The starting design was an antibody Fv directed against a HicA family toxin of a type II toxin-antitoxin system from an unclassified Methanoculleus.

Target: MSRRPANRKARYHQISSTRSISLPRHPVVSGFETIKALKKLGFSFLRQVGSHVQMRKVVEGRRLRVTIPLHDELSTATLNTIVTDVAEFEGMTKEQIYDLLR

Starting design: VH: QVQLQESGPGLVKPSQTLSLTCTVSAYSIDDIYLWNWIRQHPGKGLEWIGYISFDGNTDYNPSLKSRVTISRDTSKNQFSLKLSSVTAADTAVYYCARQKLALELDSWGQGTTLTVSS VL: DIQMTQSPSSLSASVGDRVTITCRASQNIENFVAWYQQKPGKVPKPLIYSANKLQSGVPSRFSGSGSGTDFTLTISSLQPEDVATYFCHQAYTAPQTFGAGTKLELK

The two are predicted to dock like this:
Amino acid sequence: MSRRPANRKARYHQISSTRSISLPRHPVVSGFETIKALKKLGFSFLRQVGSHVQMRKVVEGRRLRVTIPLHDELSTATLNTIVTDVAEFEGMTKEQIYDLLR
Amino acid sequence: QVQLQESGPGLVKPSQTLSLTCTVSAYSIDDIYLWNWIRQHPGKGLEWIGYISFDGNTDYNPSLKSRVTISRDTSKNQFSLKLSSVTAADTAVYYCARQKLALELDSWGQGTTLTVSS
Amino acid sequence: DIQMTQSPSSLSASVGDRVTITCRASQNIENFVAWYQQKPGKVPKPLIYSANKLQSGVPSRFSGSGSGTDFTLTISSLQPEDVATYFCHQAYTAPQTFGAGTKLELK
Repeated sequence: MSRRPANRKARYHQISSTRSISLPRHPVVSGFETIKALKKLGFSFLRQVGSHVQMRKVVEGRRLRVTIPLHDELSTATLNTIVTDVAEFEGMTKEQIYDLLR
Repeated sequence: QVQLQESGPGLVKPSQTLSLTCTVSAYSIDDIYLWNWIRQHPGKGLEWIGYISFDGNTDYNPSLKSRVTISRDTSKNQFSLKLSSVTAADTAVYYCARQKLALELDSWGQGTTLTVSS
Repeated sequence: DIQMTQSPSSLSASVGDRVTITCRASQNIENFVAWYQQKPGKVPKPLIYSANKLQSGVPSRFSGSGSGTDFTLTISSLQPEDVATYFCHQAYTAPQTFGAGTKLELK
């Protein structure tokens, strides 16, 4: 259910002395929270099959179907796949998609 | 906390269409949830009728699908059930309920009794 | 369709007894089971979700266990207010289905 607002450590780079930044980390999110973010991006609920929800967005002859496991915490691999596909479809960066999940 | 309230007639004649409305307060029906209708026959268990999702997608029990329509009015924060061609077998307590996707029905209305009698 | 076979259909127990109610799904539903309590004339009240997680406000004497096809609701020490009918529920695959219920009474 509620995940600790876990250490949101993002991958940090040693940056030159002219700047110092704290990069956002990959969030720890549930399937439900991921579905909420996709709804905000205009994806529609299609169906549930077992432990997975399918969402879809259709724009001007293009479509993307995304499958989201209903787990309290999505694996990093699963979340990255979803974020990558959505980012490409939306013409956004993966960082922009991750920001919606925070 | 979210509250759900059923309204509709208590008595309907055979062959007519039952129409029930669920009014939702303290939460928007556009938020990520499934909005269900469930009924309970006298002295018996629970039967899932169907839902309408937060974006208007519906799913119905195949046993009732030919007679069921679930719809919503987002401006009134309501969702409704129509069940056509009722018979005595449709006599039951009808509940509306909120469901987290593929999880428990976490909030229920008080239920409304429908009697089908000639 | 997934059938939820609940047993027993009824039982009588004394205050303080440990009560166990079982539910068997006709196919694997992982941990996607919920349990409800319904007192006479009242609406069903959620008790357990995800097989073993307690709903907020439910007394700790209630617990759930199981995965796959076999699920159990346990009341560790029966209280008079626990007289009710209990239902299991799956929403893993449509149509959603409920067990037929277990009517729990005091001796």

All structures and binding outcomes were computed, and none was measured. Numbering is sequential along each chain, and binder residues are marked heavy or light.

The heavy chain covered a target helix and a neighbouring strand. Heavy Ile32 lay against Phe32, Ile35, Lys36 and Lys39 of the helix, while heavy Tyr51, Phe54, Asp55 and Leu101 surrounded Phe45 of the strand. Further along, the backbones of heavy Ala102, light Ala91 and light Tyr92 hydrogen-bonded to target Gln48, and the light chain met the target loop at Gly50 and Ser51. Each design was built on and compared with the best so far, termed the reference.

## Design 1

The heavy D55E and L101Y variant's affinity was estimated to be far lower than that of the reference. Heavy Asp55 had hydrogen-bonded to the target Phe45 backbone, and heavy Leu101 had contacted target Ile35 and Phe45. Tyrosine may have been too bulky or polar for that hydrophobic patch, but no reliable complex was obtained.

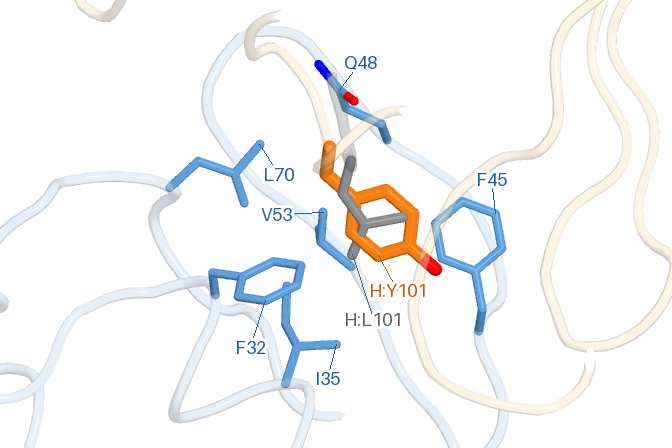
Heavy L101Y near target Phe32, Ile35 and Phe45, with the old side chain gray, the new one orange and target residues blue. These views use one predicted model apiece and draw its polar contacts as dashes; the description keeps to bonds found in a majority of the models.

## Design 2

With heavy I32Y, N57G and A102G and light F32Y, predicted affinity stayed about the same, and the reference was retained. Heavy Tyr32 kept most helix contacts, whereas heavy Gly57 lacked asparagine's hydrogen bonds to the target strand. Light Tyr32 bonded to the target Ser51 backbone, so gains and losses may have balanced.

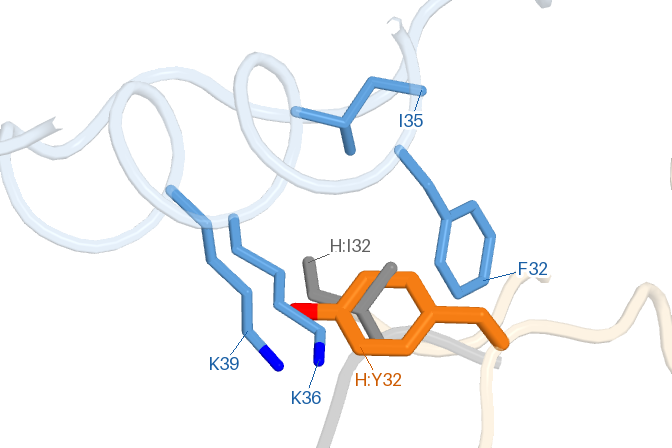
Heavy I32Y beside target Phe32, Ile35, Lys36 and Lys39.

## Design 3

According to the prediction, heavy L101Y with light A91P made the binder much worse at holding the target. No dependable pose emerged. Proline could have distorted the backbone through which light Ala91 engaged target Gln48, although the recurrence of heavy L101Y also cast suspicion on that tyrosine.

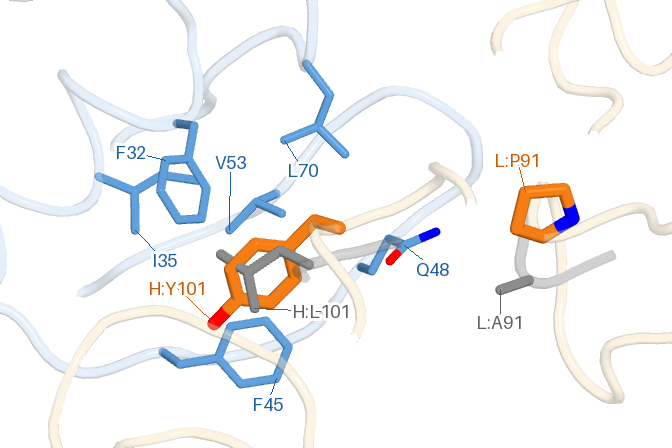
Heavy L101Y and light A91P with target Ile35, Phe45 and Gln48.

## Design 4

Heavy F54Y and light F32P sent predicted binding sharply down. The original rings had rested on target Lys39 and Phe45 (heavy Phe54) and Ser51 and Leu70 (light Phe32). One gained a hydroxyl and the other gave way to a backbone-constraining proline, but the pose was too uncertain to show which mattered.

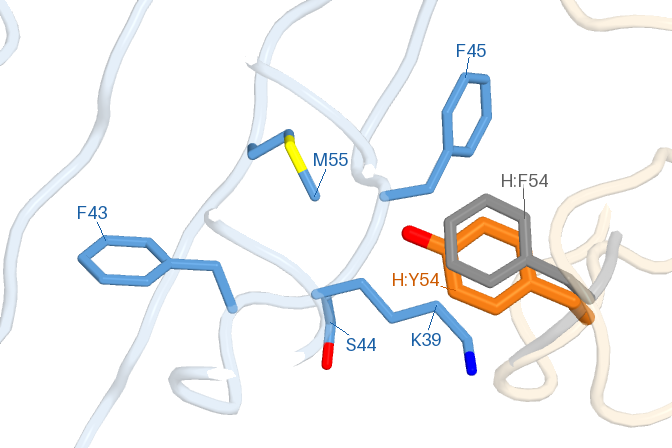
Heavy F54Y near target Lys39, Phe45 and Met55.

## Design 5

For heavy S53N, N57S, K100R and A102L, affinity was estimated to be lower than that of the reference. Serine might have fallen short of the strand backbone reached by heavy Asn57, and leucine might have crowded target Gln48. Without a reliable model, both explanations remained conjectural.

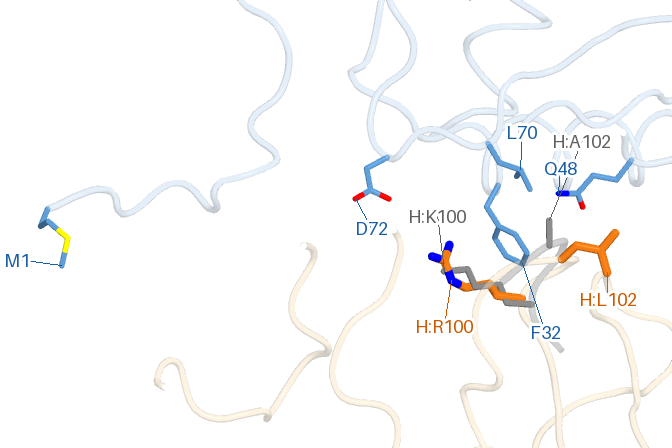
Heavy A102L and K100R with target Phe32, Gln48 and Leu70.

## Design 6

Predicted affinity for the heavy F54L and D55E variant went up, making it the reference. Heavy Leu54 lost the ring's contacts, but the longer heavy Glu55 traded a backbone hydrogen bond for a salt bridge to target Lys39. Heavy Asp31 also paired with target Lys36, and heavy Leu34 reached target Phe45. Charge pairing with the helix plausibly outweighed the lost packing.

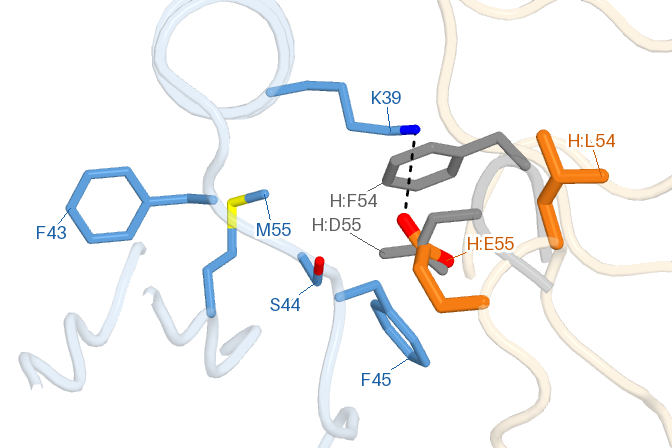
Heavy D55E and F54L near target Lys39, Ser44 and Phe45.

## Design 7

According to the prediction, heavy D30E, D31E, K100R and L101F weakened the hold on the target. Heavy Phe101 extended leucine's contacts to target Val53 and Leu70, and heavy Arg100 stayed against target Phe32. However, heavy Glu31 lacked the salt bridge to target Lys36, a loss that the extra packing may not have offset.

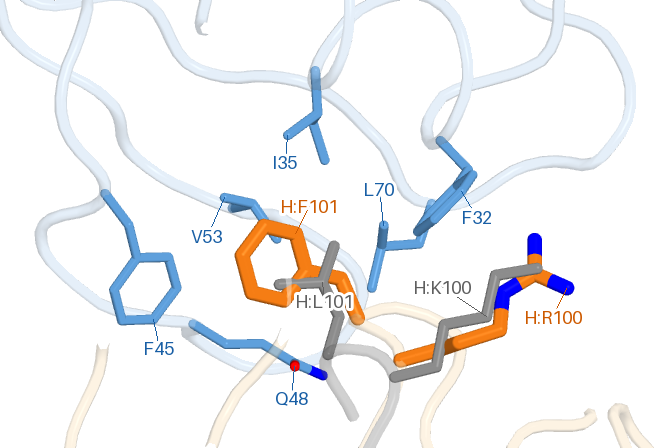
Heavy L101F and K100R among target Phe32, Ile35, Val53 and Leu70.

## Design 8

Heavy N57T and light F32H brought predicted binding down relative to the reference. Heavy Thr57 exchanged a hydrogen bond to the target Phe45 backbone for packing on that residue. The smaller, more polar light His32 kept target Ser51 but lost Leu70. Either change could have been responsible.

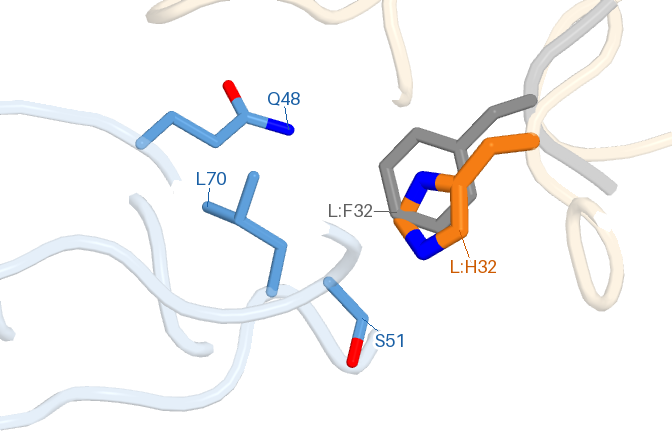
Light F32H near target Ser51 and Leu70.

## Design 9

The heavy L34V and light E30D variant's affinity was estimated to be below that of the reference. Both side chains were shortened, which probably cost reach: heavy Val34 no longer met target Phe45, and light Asp30 only grazed target Ser51, to which glutamate had hydrogen-bonded.

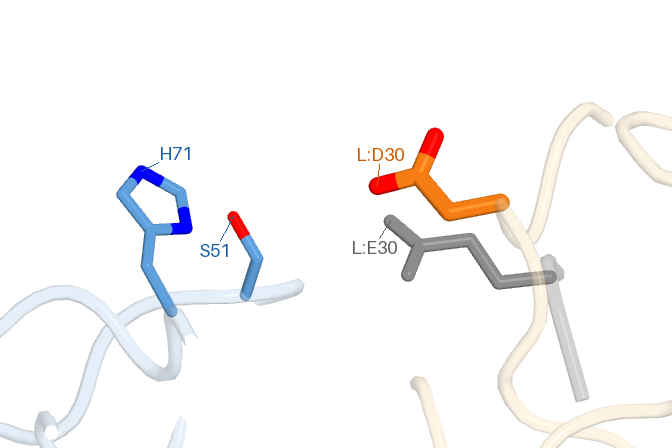
Light E30D beside target Ser51 and His71.

## Design 10

With heavy N57I and light Q96Y, predicted affinity rose, and both were carried into the new reference. Heavy Ile57 replaced a backbone hydrogen bond with hydrophobic packing on target Phe45. Light Tyr96 hydrogen-bonded to target Gln48, where glutamine had made no stable contact. Each suited its partner, although their contributions were not separated.

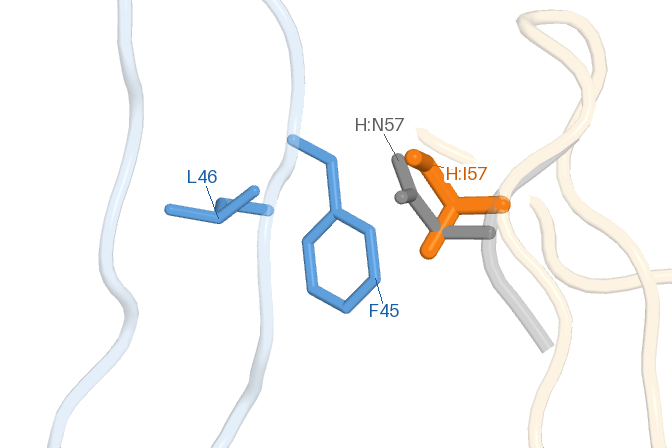
Heavy N57I beside target Phe45 and Leu46.

## Design 11

According to the prediction, heavy I29W and I57Y with light F32M and Y92Q left the binder far worse at holding the target. The pose moved. Heavy Tyr57 reached target Leu46 and Arg56, but heavy Trp29 lost the backbone bond to target Lys39. Light Met32 lost target Leu70, and light Gln92 lost Gln48 and Ser51, suggesting that both ends of the interface had loosened.

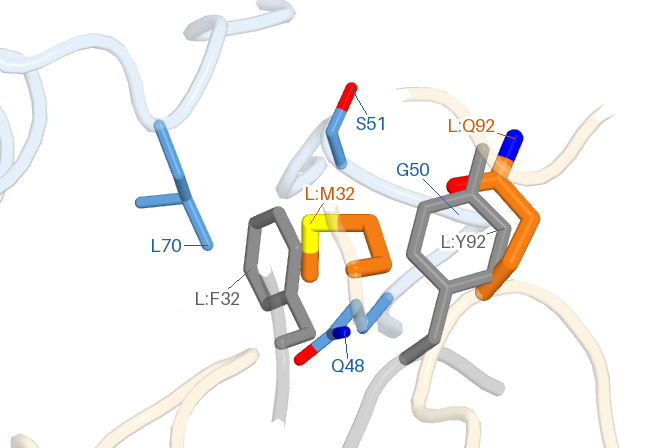
Light Y92Q and F32M near target Gln48, Gly50, Ser51 and Leu70.

## Design 12

Heavy I57M and light Y92N drove predicted binding steeply down. Heavy Met57 contacted target Phe45 and Leu46. Light Asn92 preserved the backbone hydrogen bonds but lost target Ser51, and neighbouring light Thr93 released target Gly50. The tyrosine ring may have steadied this loop, though the contacts did not fully explain so large a fall.

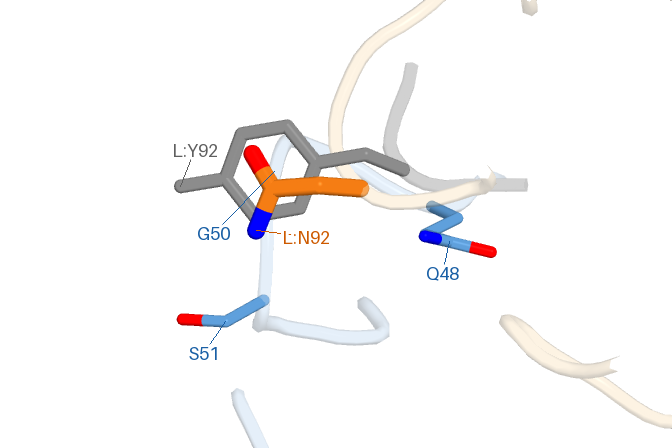
Light Y92N with target Gln48, Gly50 and Ser51.

## Design 13

For light F32D and T93E, affinity was estimated to be far lower than that of the reference, with no trustworthy pose. Light Phe32 had covered target Ser51 and Leu70, and light Thr93 had bonded to the target Gly50 backbone. Carboxylates were probably poorly accommodated against these uncharged residues.

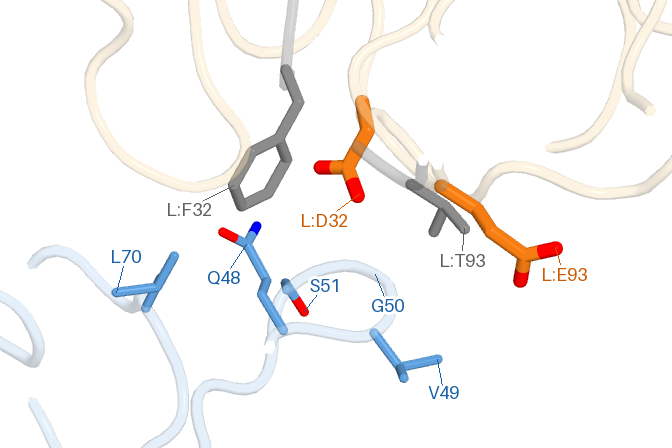
Light F32D and T93E near target Val49, Gly50, Ser51 and Leu70.

## Design 14

Predicted affinity for the heavy D30Y and I32E variant went down. Heavy Tyr30 gained contact with target Lys36, but heavy Glu32 met only target Phe32, whereas isoleucine had lain against Ile35, Lys39 and Phe45. A charged group presumably suited this largely hydrophobic surface less well.

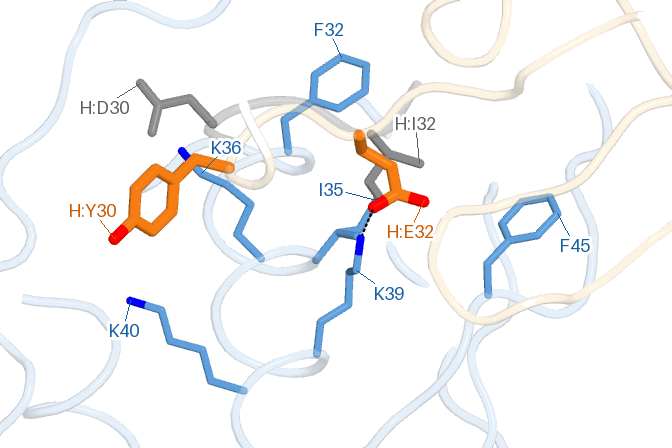
Heavy I32E and D30Y near target Phe32, Ile35, Lys36 and Lys39, with the old binder superposed on the new pose.

## Design 15

According to the prediction, heavy D31V, L101M and A102T with light K53H greatly weakened the hold on the target. Only heavy Leu101, against target Phe45 and Val53, had been firmly engaged. Disturbed packing in its loop was possible, but the complex could not be modelled reliably and the cause remained unresolved.

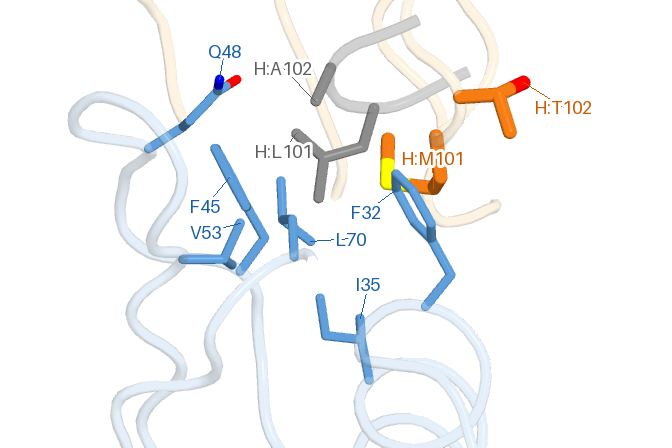
Heavy L101M and A102T near target Phe45, Gln48 and Val53, with the variant superposed on the earlier pose.

## Design 16

Heavy E55D and A102G moved predicted binding down. Both had been peripheral in the reference, yet heavy Asp55 now bonded to target Lys39 and the Phe45 backbone, and heavy Gly102 to target Gln48. These gains did not explain the outcome. Heavy Ile32's withdrawal from target Ile35 and Phe45, or glycine's flexibility, may have contributed.

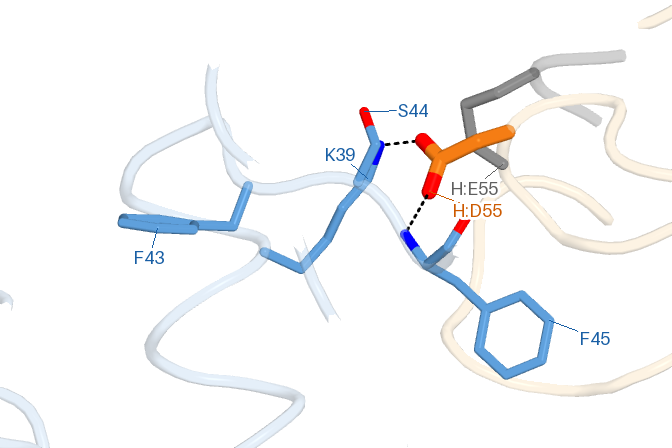
Heavy E55D near target Lys39, Ser44 and Phe45.

## Design 17

With heavy L54F and E55D and light F32H and T93R, affinity was estimated to be higher than that of the reference, which this design replaced. In a shifted pose, the restored heavy Phe54 contacted target Lys39, Phe45 and Met55, and heavy Asp55 bonded to the target Phe45 backbone. Light His32 hydrogen-bonded to the backbone and side chain of target Ser51, while light Arg93 traded a bond to target Gly50 for packing on Val49. F32H and E55D had each accompanied earlier losses, suggesting that their value depended on context.

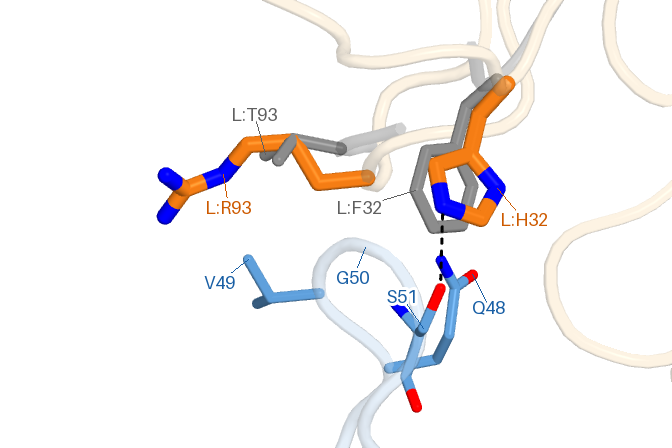
Light F32H and T93R near target Val49, Gly50 and Ser51, with the old binder superposed on the new pose.

## Design 18

Predicted affinity for the heavy D30E and L105P variant stayed about the same, and neither substitution was kept. Heavy Glu30 lost the backbone hydrogen bond to target Lys39, and heavy position 105 remained without stable target contact. Backbone bonding to target Gln48 passed from light Tyr92 to heavy Ala102, perhaps an even exchange.

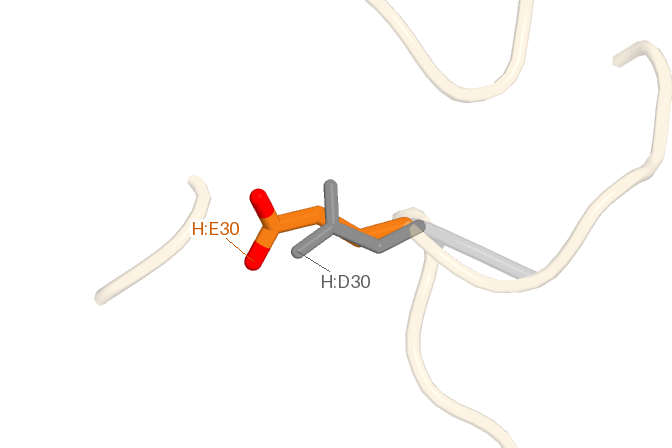
Heavy D30E, with the old binder superposed on the new pose and no target residue close enough to be drawn.

## The final design and the target's preferences

Design 17 was best overall, with a confidently modelled interface and predicted binding far stronger than at the start. Its net substitutions were heavy N57I and light F32H, T93R and Q96Y.

Final design: VH: QVQLQESGPGLVKPSQTLSLTCTVSAYSIDDIYLWNWIRQHPGKGLEWIGYISFDGITDYNPSLKSRVTISRDTSKNQFSLKLSSVTAADTAVYYCARQKLALELDSWGQGTTLTVSS VL: DIQMTQSPSSLSASVGDRVTITCRASQNIENHVAWYQQKPGKVPKPLIYSANKLQSGVPSRFSGSGSGTDFTLTISSLQPEDVATYFCHQAYRAPYTFGAGTKLELK

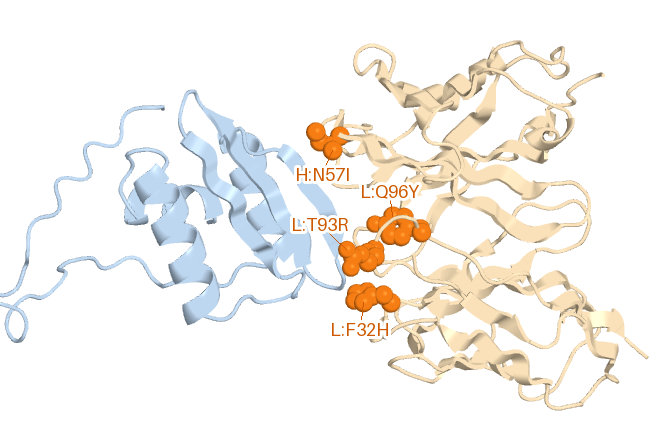
The final complex, with the target pale blue, the binder pale orange and side chains differing from the start as orange spheres.

Because substitutions were always combined, preferences at individual positions remained inferences. The predictions favored enclosing target Phe45 with hydrophobic and aromatic side chains, here heavy Leu34, Tyr51, Phe54 and Ile57, while heavy Asp55 bonded to its backbone. Leucine and glutamate at heavy 54 and 55 also served as a pair. The target helix suited a hydrophobic residue at heavy 32, with acidic residues nearby for its lysines.

Target Gln48 called for hydrogen-bond partners, supplied by light Tyr96 and the backbones of light Ala91 and Tyr92. Along target Val49 to Ser51, the predictions favored tyrosine at light 92 and a ring at light 32, where histidine could also hydrogen-bond, and they accommodated arginine at light 93.

The predictions disfavored designs that replaced heavy Leu101 or light Tyr92, shortened heavy Leu34 and light Glu30, introduced proline at light 32 or 91, or placed acidic side chains at heavy 32, light 32 or light 93.